The target is an ImmA/IrrE family metallo-endopeptidase from Corynebacterium, possibly a single domain of it.

Target sequence: MNLTHHDGGRKGYWHPASRTISTRRGLTIAEYKSTLTHEIAHAFHGDHYCHGHYKQRQERRADKWAANLLLSPRDVEEALIFNPYPAVAAYDLEVTQHLLETWLRTNHEKITTQPH

Starting nanobody, numbered sequentially along the chain: EVQLVESGGGLVQPGGSLRLSCTTSTSIFVFSPMGWYRQAPGKQRELVASINILGGANYADSMKGRFTISRDNARNTVFLEMNNLTTEDTAVYYCNANRFSYDRGETNYWGQGTQVTVSS

Computed backbone of the complex, before any changes:
């Protein structure tokens, strides 16, 4: 697997034929960690070029895999206690808001507080 | 698309109680602090209570422990239990979901409202 960088365009690319991940220069720490891990998910799953419904499934799987790798229920709960907005908590967790929200969509029951 | 649907309003005598419900889409519920606001005729909309995604609640001072906000994550529903109601509590009650993002700023989603009338 090869790692490279590019300017402009999308934050990250996975090129199946050359097995190359490319990340855009100038990303924040949160963007870089989230983007690189998302593209590593494609490499791990052996994803190939596709369109439409199949592409969406590949992207959702990559996001979910990356979110579960980078985030734990304990860390997410602690961040949200300190900053109850996902946008702010994502910054503290060094992931994008999108990736944290992906995690919450499937894992929020792991951090849900009991009724008062 | 985001929908918030309130229910549970109605007519009640002073000293009575009501329980309001707000059901939301899954796509907003797990990301958003939720709240109840009210607006009486001729008055500005005011916060009644809010609850964050972890269940931490905050109340306007004028509610004096008479109201309780809670959330049921399994049903994507937020409740407002209102006790010891007075005529001053007569208003349309609105459910609110609030989402913040750095690139789009704050977005507020509102329900249609449910009427609460306290009268003898």
């Amino acid at each position: 697997m090869n790692l490279t960088h590019h300017d402009g365009g999308r934050k990250g690319y996975w090129h199946p034929a050359s097995r190359t991940i490319s990340t855009r220069r100038g990303l924040t720490i949160a963007e870089y960690k989230s983007t690189l891990t998302h593209e590593i998910a494609h490499a791990f799953h052996g994803d190939h070029y596709c369109h439409g419904h199949y592409k969406q499934r590949q992207e959702r799987r990559a996001d979910k895999w990356a979110a579960n790798l980078l985030l734990s229920p304990r860390d997410v709960e602690e961040a949200l206690i300190f900053n109850p907005y996902p946008a702010v908590a994502a910054y503290d967790l060094e992931v994008t808001q999108h990736l944290l929200e992906t995690w919450l969509r499937t894992n929020h029951e792991k951090i849900t507080t009991q009724p008062h | 698309e985001v929908q918030l649907v309130e229910s549970g309003g109605g007519l009640v005598q002073p000293g009575g109680s009501l329980r309001l419900s707000c059901t939301t889409s899954t796509s907003i519920f797990v990301f958003s602090p939720m709240g109840w606001y009210r607006q009486a005729p001729g008055k500005q909309r005011e916060l009644v209570a809010s609850i964050n995604i972890l269940g931490g609640a905050n109340y306007a001072d004028s509610m004096k422990g008479r109201f309780t906000i809670s959330r049921d994550n399994a049903r994507n529903t937020v409740f407002l239990e209102m006790n010891n109601l007075t005529t001053e509590d007569t208003a349309v009650y609105y459910c609110n979901a609030n989402r913040f993002s750095y690139d789009r700023g704050e977005t507020n989603y509102w329900g249609q409202g449910t009427q609460v009338t306290v009268s003898s």

All structures and binding effects described here are computed predictions, not laboratory measurements.

## Candidate 1: L54F

Leu54, in the binder's CDR2, packs against the target's Leu80, Ile81 and Ile111. With L54F, the nanobody is predicted to bind more weakly, and no reliable pose emerges. Both side chains are hydrophobic, so the difficulty may be shape, with a rigid ring fitting less well than branched leucine. The starting design remains the baseline.

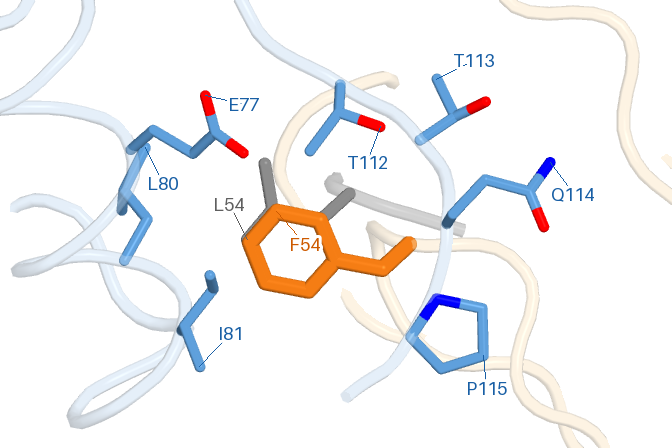
L54F is shown near target residues Leu80, Ile81 and Thr113, with the old side chain gray, the new one orange and the target's residues blue. Only one of the repeated predictions is pictured each time, with dashes for its possible hydrogen bonds; the description keeps to bonds found in a majority of the models.

## Candidate 2: F31Y and P33D

Both swaps fall in CDR1, where Phe31 lies against the target's Glu101 and Leu104, and Pro33 against its Tyr85. The pair is predicted to bind more weakly and is dropped. The binder's placement becomes uncertain. A charge beside the Tyr85 ring could be costly, but this candidate cannot separate the swaps.

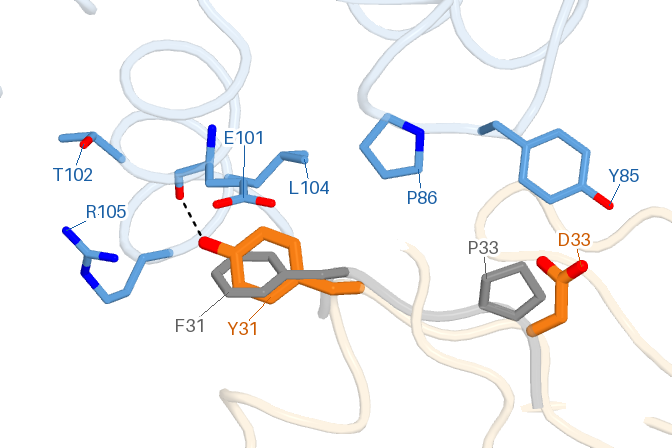
F31Y and P33D are shown with target residues Tyr85, Glu101 and Leu104.

## Candidate 3: I53D

Ile53 in CDR2 rests on the target's Leu80. The I53D variant is predicted to bind more weakly, with no dependable pose, so isoleucine stays. Aspartate probably pays to shed its water beside a leucine side chain that offers no polar partner.

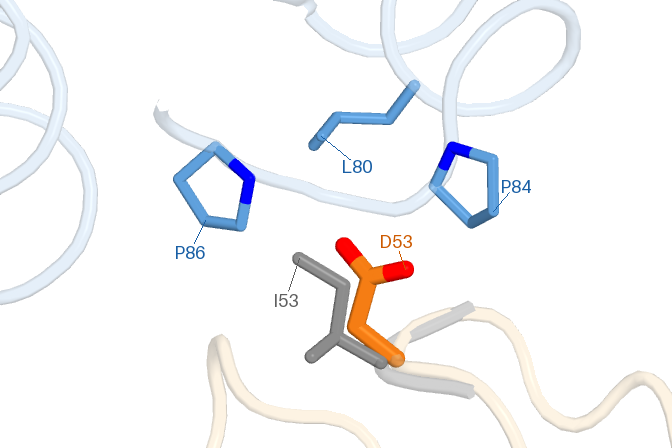
I53D, laid onto the baseline's pose, is shown near target residues Leu80, Pro84 and Pro86.

## Candidate 4: F31W and L54Q

This candidate enlarges the ring that meets the target's Glu101 and Leu104, and puts an amide where Leu54 meets the target's Leu80, Ile81 and Ile111. It is predicted to bind more weakly, and neither swap is kept. No convincing complex forms in the model. Crowding at position 31 or lost hydrophobic packing at 54 could be responsible.

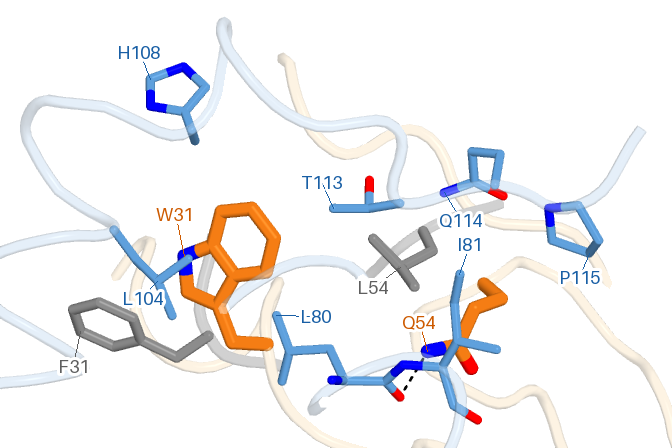
F31W and L54Q are shown with target residues Leu80, Ile81, Leu104 and His108.

## Candidate 5: P33V and R99Y

Pro33 contacts the target's Tyr85, while Arg99 in CDR3 forms a salt bridge with the target's Glu101. With both replaced, the nanobody is predicted to bind more tightly and becomes the baseline.

Val33 keeps the Tyr85 contact. Tyr99 packs against Glu101 and hydrogen-bonds to both it and the target's Gln97. The binder's Asn98 and Phe100 now also engage Tyr85, and Ile53 reaches the target's Pro86, although Tyr102 leaves the target's Ala87. Packing combined with hydrogen bonding may outweigh the salt bridge, but either swap could contribute.

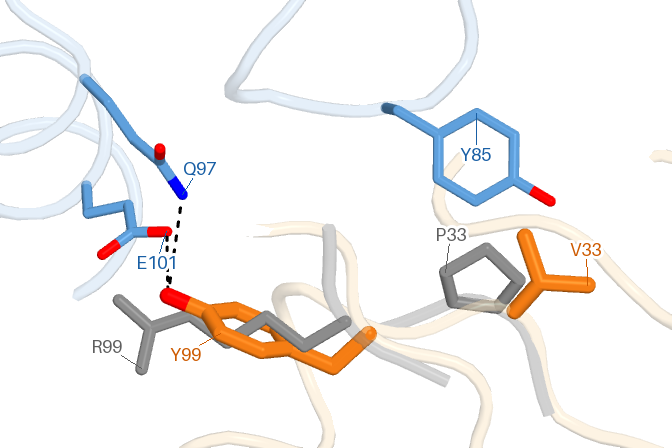
P33V and R99Y are shown with target residues Tyr85, Gln97 and Glu101.

## Candidate 6: V30S and S101N

In the baseline, Val30 of CDR1 only grazes the target's His108, and Ser101 of CDR3 brushes its Ala87 and Gln97. Swapping both leaves predicted binding essentially unchanged, and the baseline stands. Ser30 and Asn101 remain marginal contacts, which may explain the indifference, though the binder's framework Asn73 gains a hydrogen bond to His108.

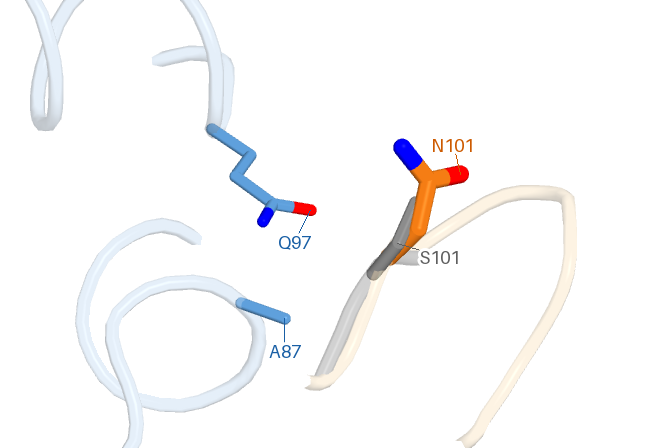
S101N is shown with target residues Ala87 and Gln97.

## Candidate 7: F31R and I53T

Phe31 now lies against the target's Glu101, Leu104 and Arg105, and Ile53 against its Leu80 and Pro86. The double swap is predicted to bind much more weakly and is discarded. No pose can be trusted. Arginine could pair with Glu101, but it also brings positive charge near Arg105, while threonine offers less hydrophobic surface. Either may account for the loss.

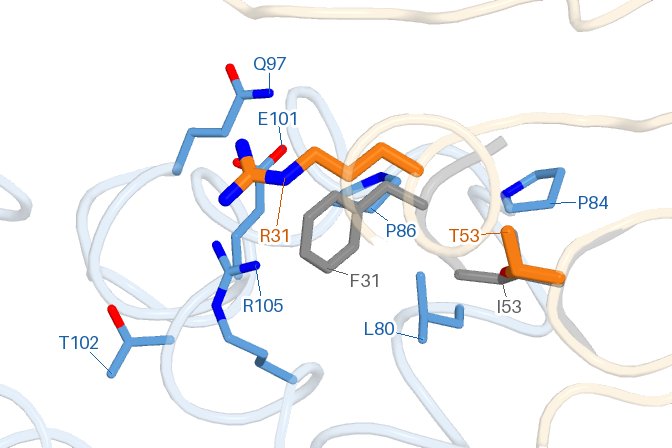
F31R and I53T, laid onto the baseline's pose, are shown near target residues Leu80, Pro86, Glu101 and Arg105.

## Candidate 8: Y99N

Tyr99 hydrogen-bonds to the target's Gln97 and Glu101 and packs against the latter. With asparagine there, the binder is predicted to bind far more weakly and has no well-defined pose. Asparagine can form hydrogen bonds too, but it probably lacks the reach and packing surface needed here. Tyrosine is retained.

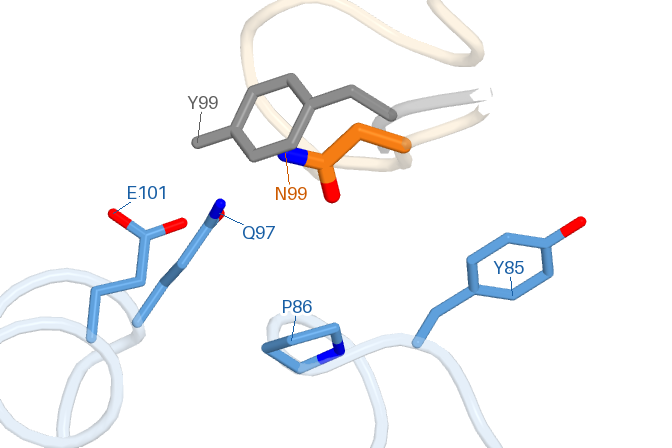
Y99N is shown with target residues Tyr85, Gln97 and Glu101.

## Candidate 9: F31Y

This swap adds a hydroxyl to the ring that contacts the target's Glu101, Leu104 and Arg105. The candidate is predicted to bind about as tightly as the baseline, which keeps Phe31. Tyr31 still packs against Glu101 and Leu104, and hydrogen-bonds to Arg105 and the Glu101 backbone. Those bonds may merely repay the cost of taking the hydroxyl out of water. This tolerance points toward P33D as the problem in candidate 2, although the background differs.

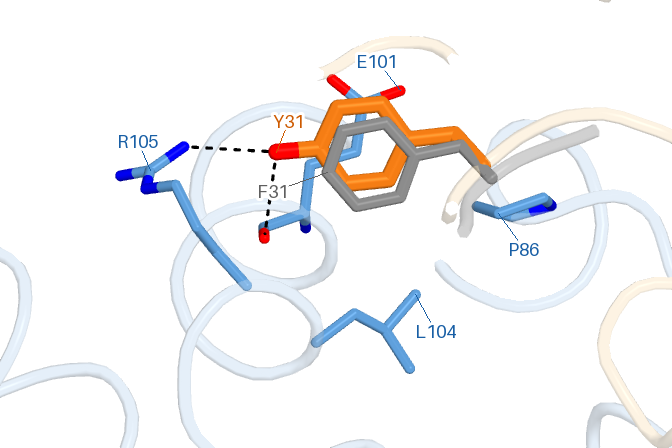
F31Y is shown with target residues Glu101, Leu104 and Arg105.

## Candidate 10: I53P and S101P

Prolines replace Ile53, which contacts the target's Leu80 and Pro86, and Ser101, which skims its Ala87 and Gln97. The result is predicted to bind much more weakly and is set aside. The model finds no reliable placement. Proline restricts the backbone and removes its amide hydrogen, so either loop could be distorted.

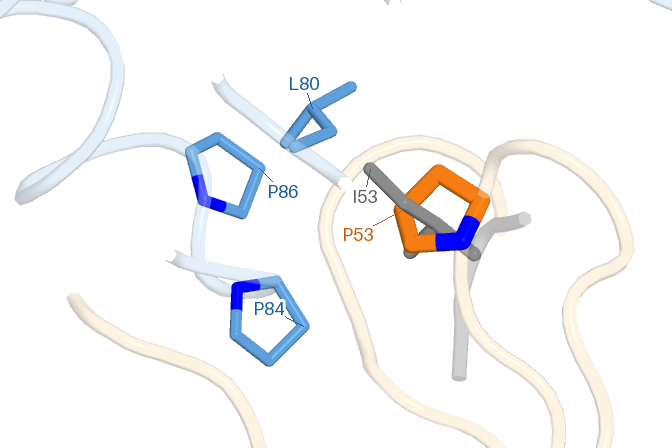
I53P is shown with target residues Leu80, Pro84 and Pro86.

## Candidate 11: V30I and G56R

Val30 makes only glancing contact with the target's His108, and Gly56 in CDR2 has no consistent partner. Carrying both swaps, the nanobody is predicted to bind more tightly and takes over as the baseline. Ile30 packs against the helix bearing the target's Leu104, Arg105 and His108, while Arg56 lies against the target's Ile81. Each longer side chain appears to reach previously unused surface, so the credit cannot be assigned to one.

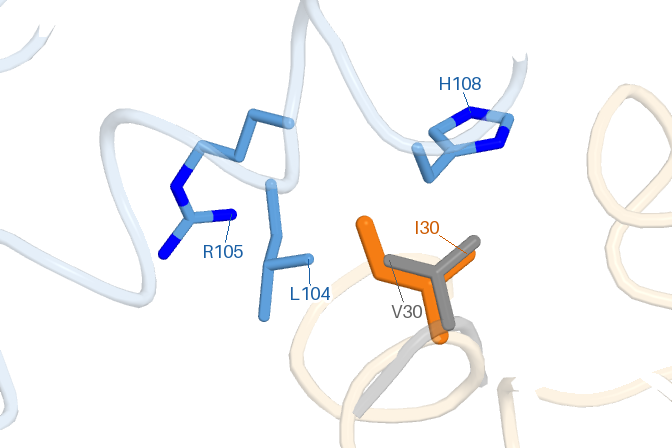
V30I is shown with target residues Leu104, Arg105 and His108.

## Candidate 12: Y99R

Here the original arginine replaces Tyr99, the hydrogen-bonding partner of the target's Gln97 and Glu101. The reversion is predicted to bind far more weakly, without a credible pose, and is not adopted. Charge complementarity with Glu101 seems a poor substitute for tyrosine's ring and hydroxyl, which suggests that R99Y contributes to the gain in candidate 5.

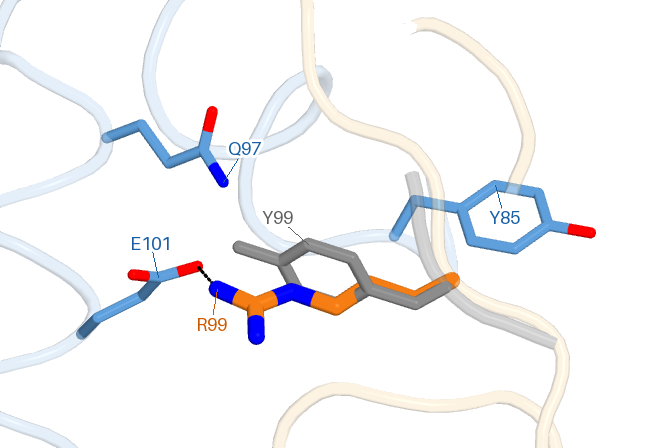
Y99R is shown with target residues Tyr85, Gln97 and Glu101.

## Candidate 13: I30Y and I53Y

Ile30 sits against the target's Leu104, Arg105 and His108, and Ile53 against its Leu80 and Leu104. With tyrosine at both positions, the binder is predicted to bind much more weakly, so the isoleucines stay.

Tyr30 only brushes Arg105 and His108. Tyr53 keeps Leu104, meets the target's Pro86 and hydrogen-bonds to its Pro84 backbone, but gives up Leu80. The binder's Arg56 also loses the target's Ile81. One or both rings may be too bulky for the earlier packing to survive.

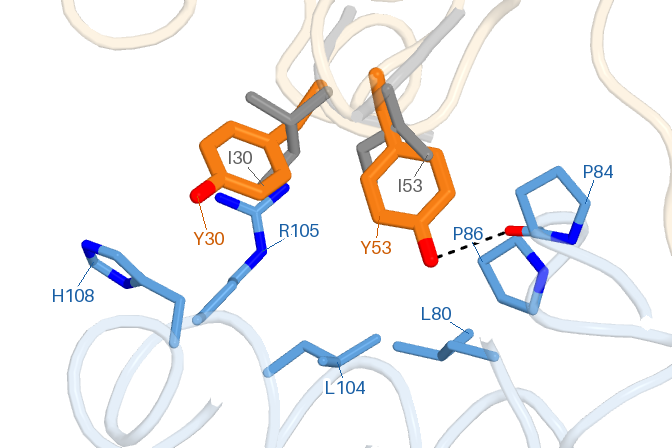
I30Y and I53Y, with the old binder laid onto the new pose, are shown near target residues Leu80, Pro84, Leu104 and His108.

## Candidate 14: I30V and V33I

This candidate shortens Ile30, beside the target's Leu104, Arg105 and His108, and lengthens Val33, beside its Tyr85. Predicted binding is about level, and the baseline is kept. Val30 retains only His108, whereas Ile33 adds the target's Pro84, and the binder's Tyr102 gains packing and a hydrogen bond at the target's Ala87. Losses and gains may cancel, or both swaps may matter little.

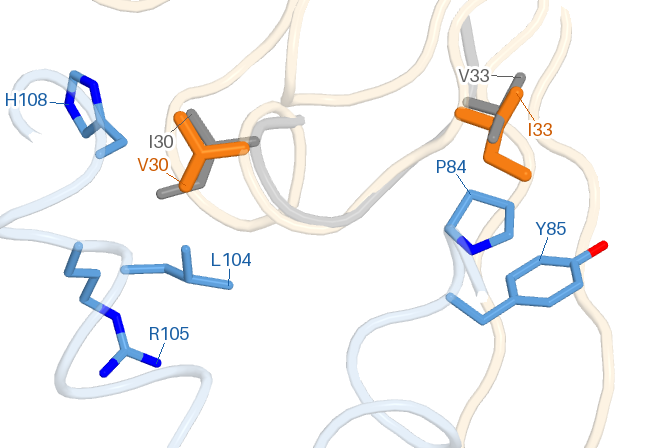
I30V and V33I are shown with target residues Pro84, Tyr85, Leu104 and His108.

## Candidate 15: I30D and L54G

Aspartate replaces Ile30 against the target's Leu104, Arg105 and His108, while glycine replaces Leu54 against its Leu80, Ile81 and Ile111. The combination is predicted to bind far more weakly and is not carried forward.

Asp30 hydrogen-bonds to His108 but loses its other neighbors, and Gly54 scarcely reaches the target. In CDR3, Phe100 and Tyr102 lose their backbone hydrogen bonds to the target's Gln97. New bonds from the binder's Asn52 and Asn73 apparently cannot offset these losses and the missing hydrophobic packing.

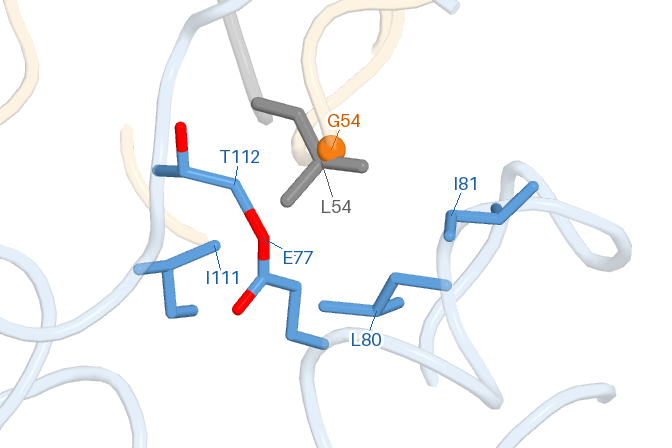
L54G is shown with target residues Leu80, Ile81 and Ile111.

## Candidate 16: N52D

Asn52 in CDR2 rests against the target's Pro84, and N52D adds a negative charge with little change in shape. This variant is predicted to bind more tightly and becomes the baseline. Asp52 keeps the same contact, but the binder's Arg56 now hydrogen-bonds to the backbone of the target's Leu80 and Ile81. The effect may be indirect, with aspartate helping to orient the arginine toward those carbonyls.

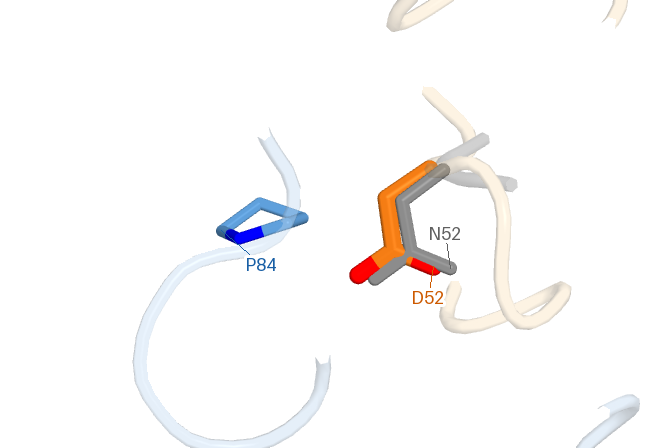
N52D is shown with target residue Pro84.

## Candidate 17: L54F and N98D

In this baseline, Leu54 packs against the target's Leu80, Ile81 and Ile111, and its backbone hydrogen-bonds to the target's Thr113. Asn98 packs against and hydrogen-bonds to the target's Tyr85. Together the swaps are predicted to bind much more weakly, and both are dropped.

Asp98 preserves the Tyr85 interactions. Phe54 adds contacts with the target's Glu77 and Thr112 but loses the Thr113 bonds, and the binder's Arg56 loses its bond to Leu80. The disturbance appears to center on CDR2.

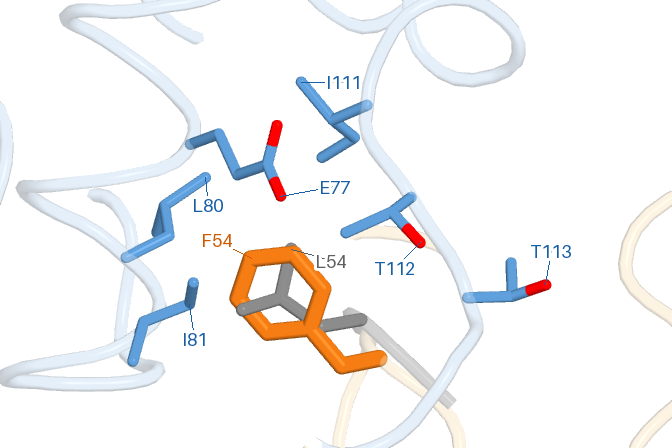
L54F is shown with target residues Glu77, Leu80, Ile81 and Thr113.

## Candidate 18: L54F

The same swap is now made alone, at the leucine that meets the target's Leu80, Ile81, Ile111 and Thr113. It too is predicted to bind far more weakly, so Leu54 stays. Phe54 keeps the hydrophobic contacts and reaches the target's Glu77, yet the Thr113 bonds and the bond from the binder's Arg56 to Leu80 vanish again. The ring probably displaces the loop, and the loss does not require N98D.

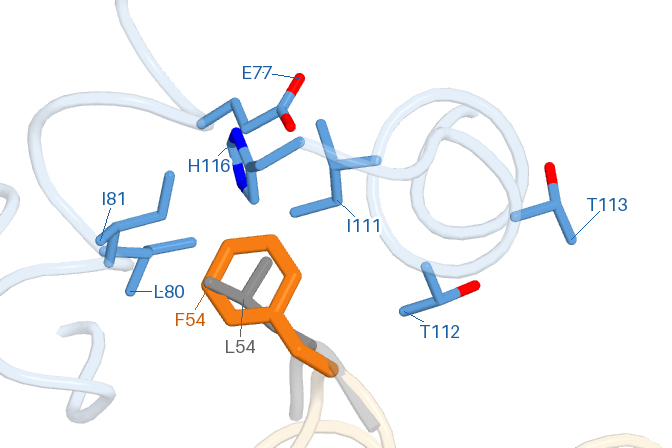
L54F is shown with target residues Leu80, Ile81, Ile111 and Thr113.

## Candidate 19: L54F and D103E

Leu54, with its hydrophobic contacts and its bonds to the target's Thr113, is replaced along with Asp103, a CDR3 residue with no lasting target contact. This candidate is predicted to bind much more weakly, leaving the baseline in place. Glu103 also finds no partner. Phe54 touches Thr113 without hydrogen bonding, and both it and the binder's Arg56 lose the target's Leu80. Given candidate 18, L54F is the likely cause.

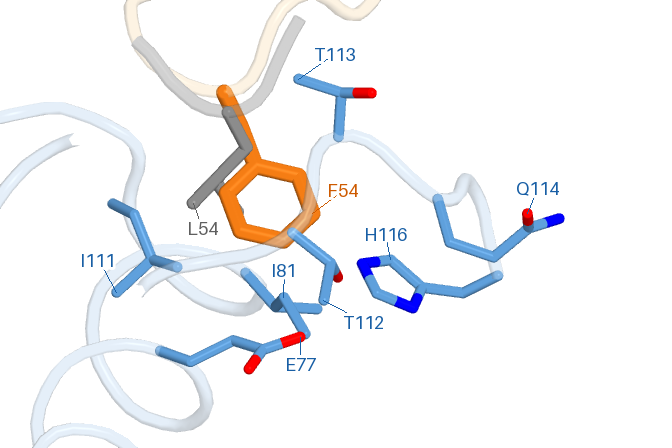
L54F is shown with target residues Glu77, Ile81, Ile111 and Thr113.

## The resulting design

The best design is candidate 16, which carries V30I, P33V, N52D, G56R and R99Y. It is predicted to bind much more tightly than the starting nanobody, with moderate confidence in the modelled interface.

Its sequence: EVQLVESGGGLVQPGGSLRLSCTTSTSIFIFSVMGWYRQAPGKQRELVASIDILGRANYADSMKGRFTISRDNARNTVFLEMNNLTTEDTAVYYCNANYFSYDRGETNYWGQGTQVTVSS

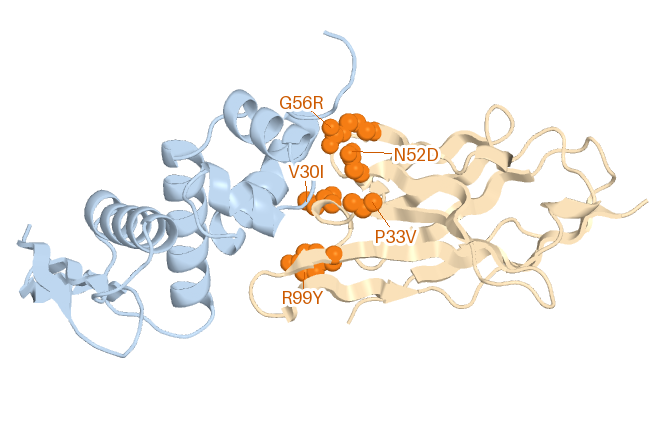
The whole final complex is shown with the target pale blue, the binder pale orange and the side chains that differ from the start as orange spheres.

## What this target wants

The predictions favor branched hydrophobic side chains at binder positions 53 and 54, with isoleucine against the target's Leu80, Pro84 and Leu104, and leucine against its Leu80, Ile81 and Ile111. Leucine also appears to let the loop backbone bond to the target's Thr113. Nearby, they favor Asp52 together with Arg56, which bonds to the target's backbone.

In CDR3, they favor tyrosine at 99, facing the target's Gln97 and Glu101. Asn98 and Phe100 support it by engaging the target's Tyr85, though neither is varied alone. In CDR1, phenylalanine or tyrosine suits position 31, and valine or isoleucine suits 33. Ile30 adds helix contacts, but its own benefit is unresolved.

The clearest things to avoid are phenylalanine at 54, aspartate at 53, and asparagine or arginine at 99. Charges in CDR1, tyrosines at 30 and 53, and new loop prolines are also disfavored, though only tested in pairs. Added contacts do not guarantee tighter predicted binding, especially when they cost existing packing or backbone hydrogen bonds.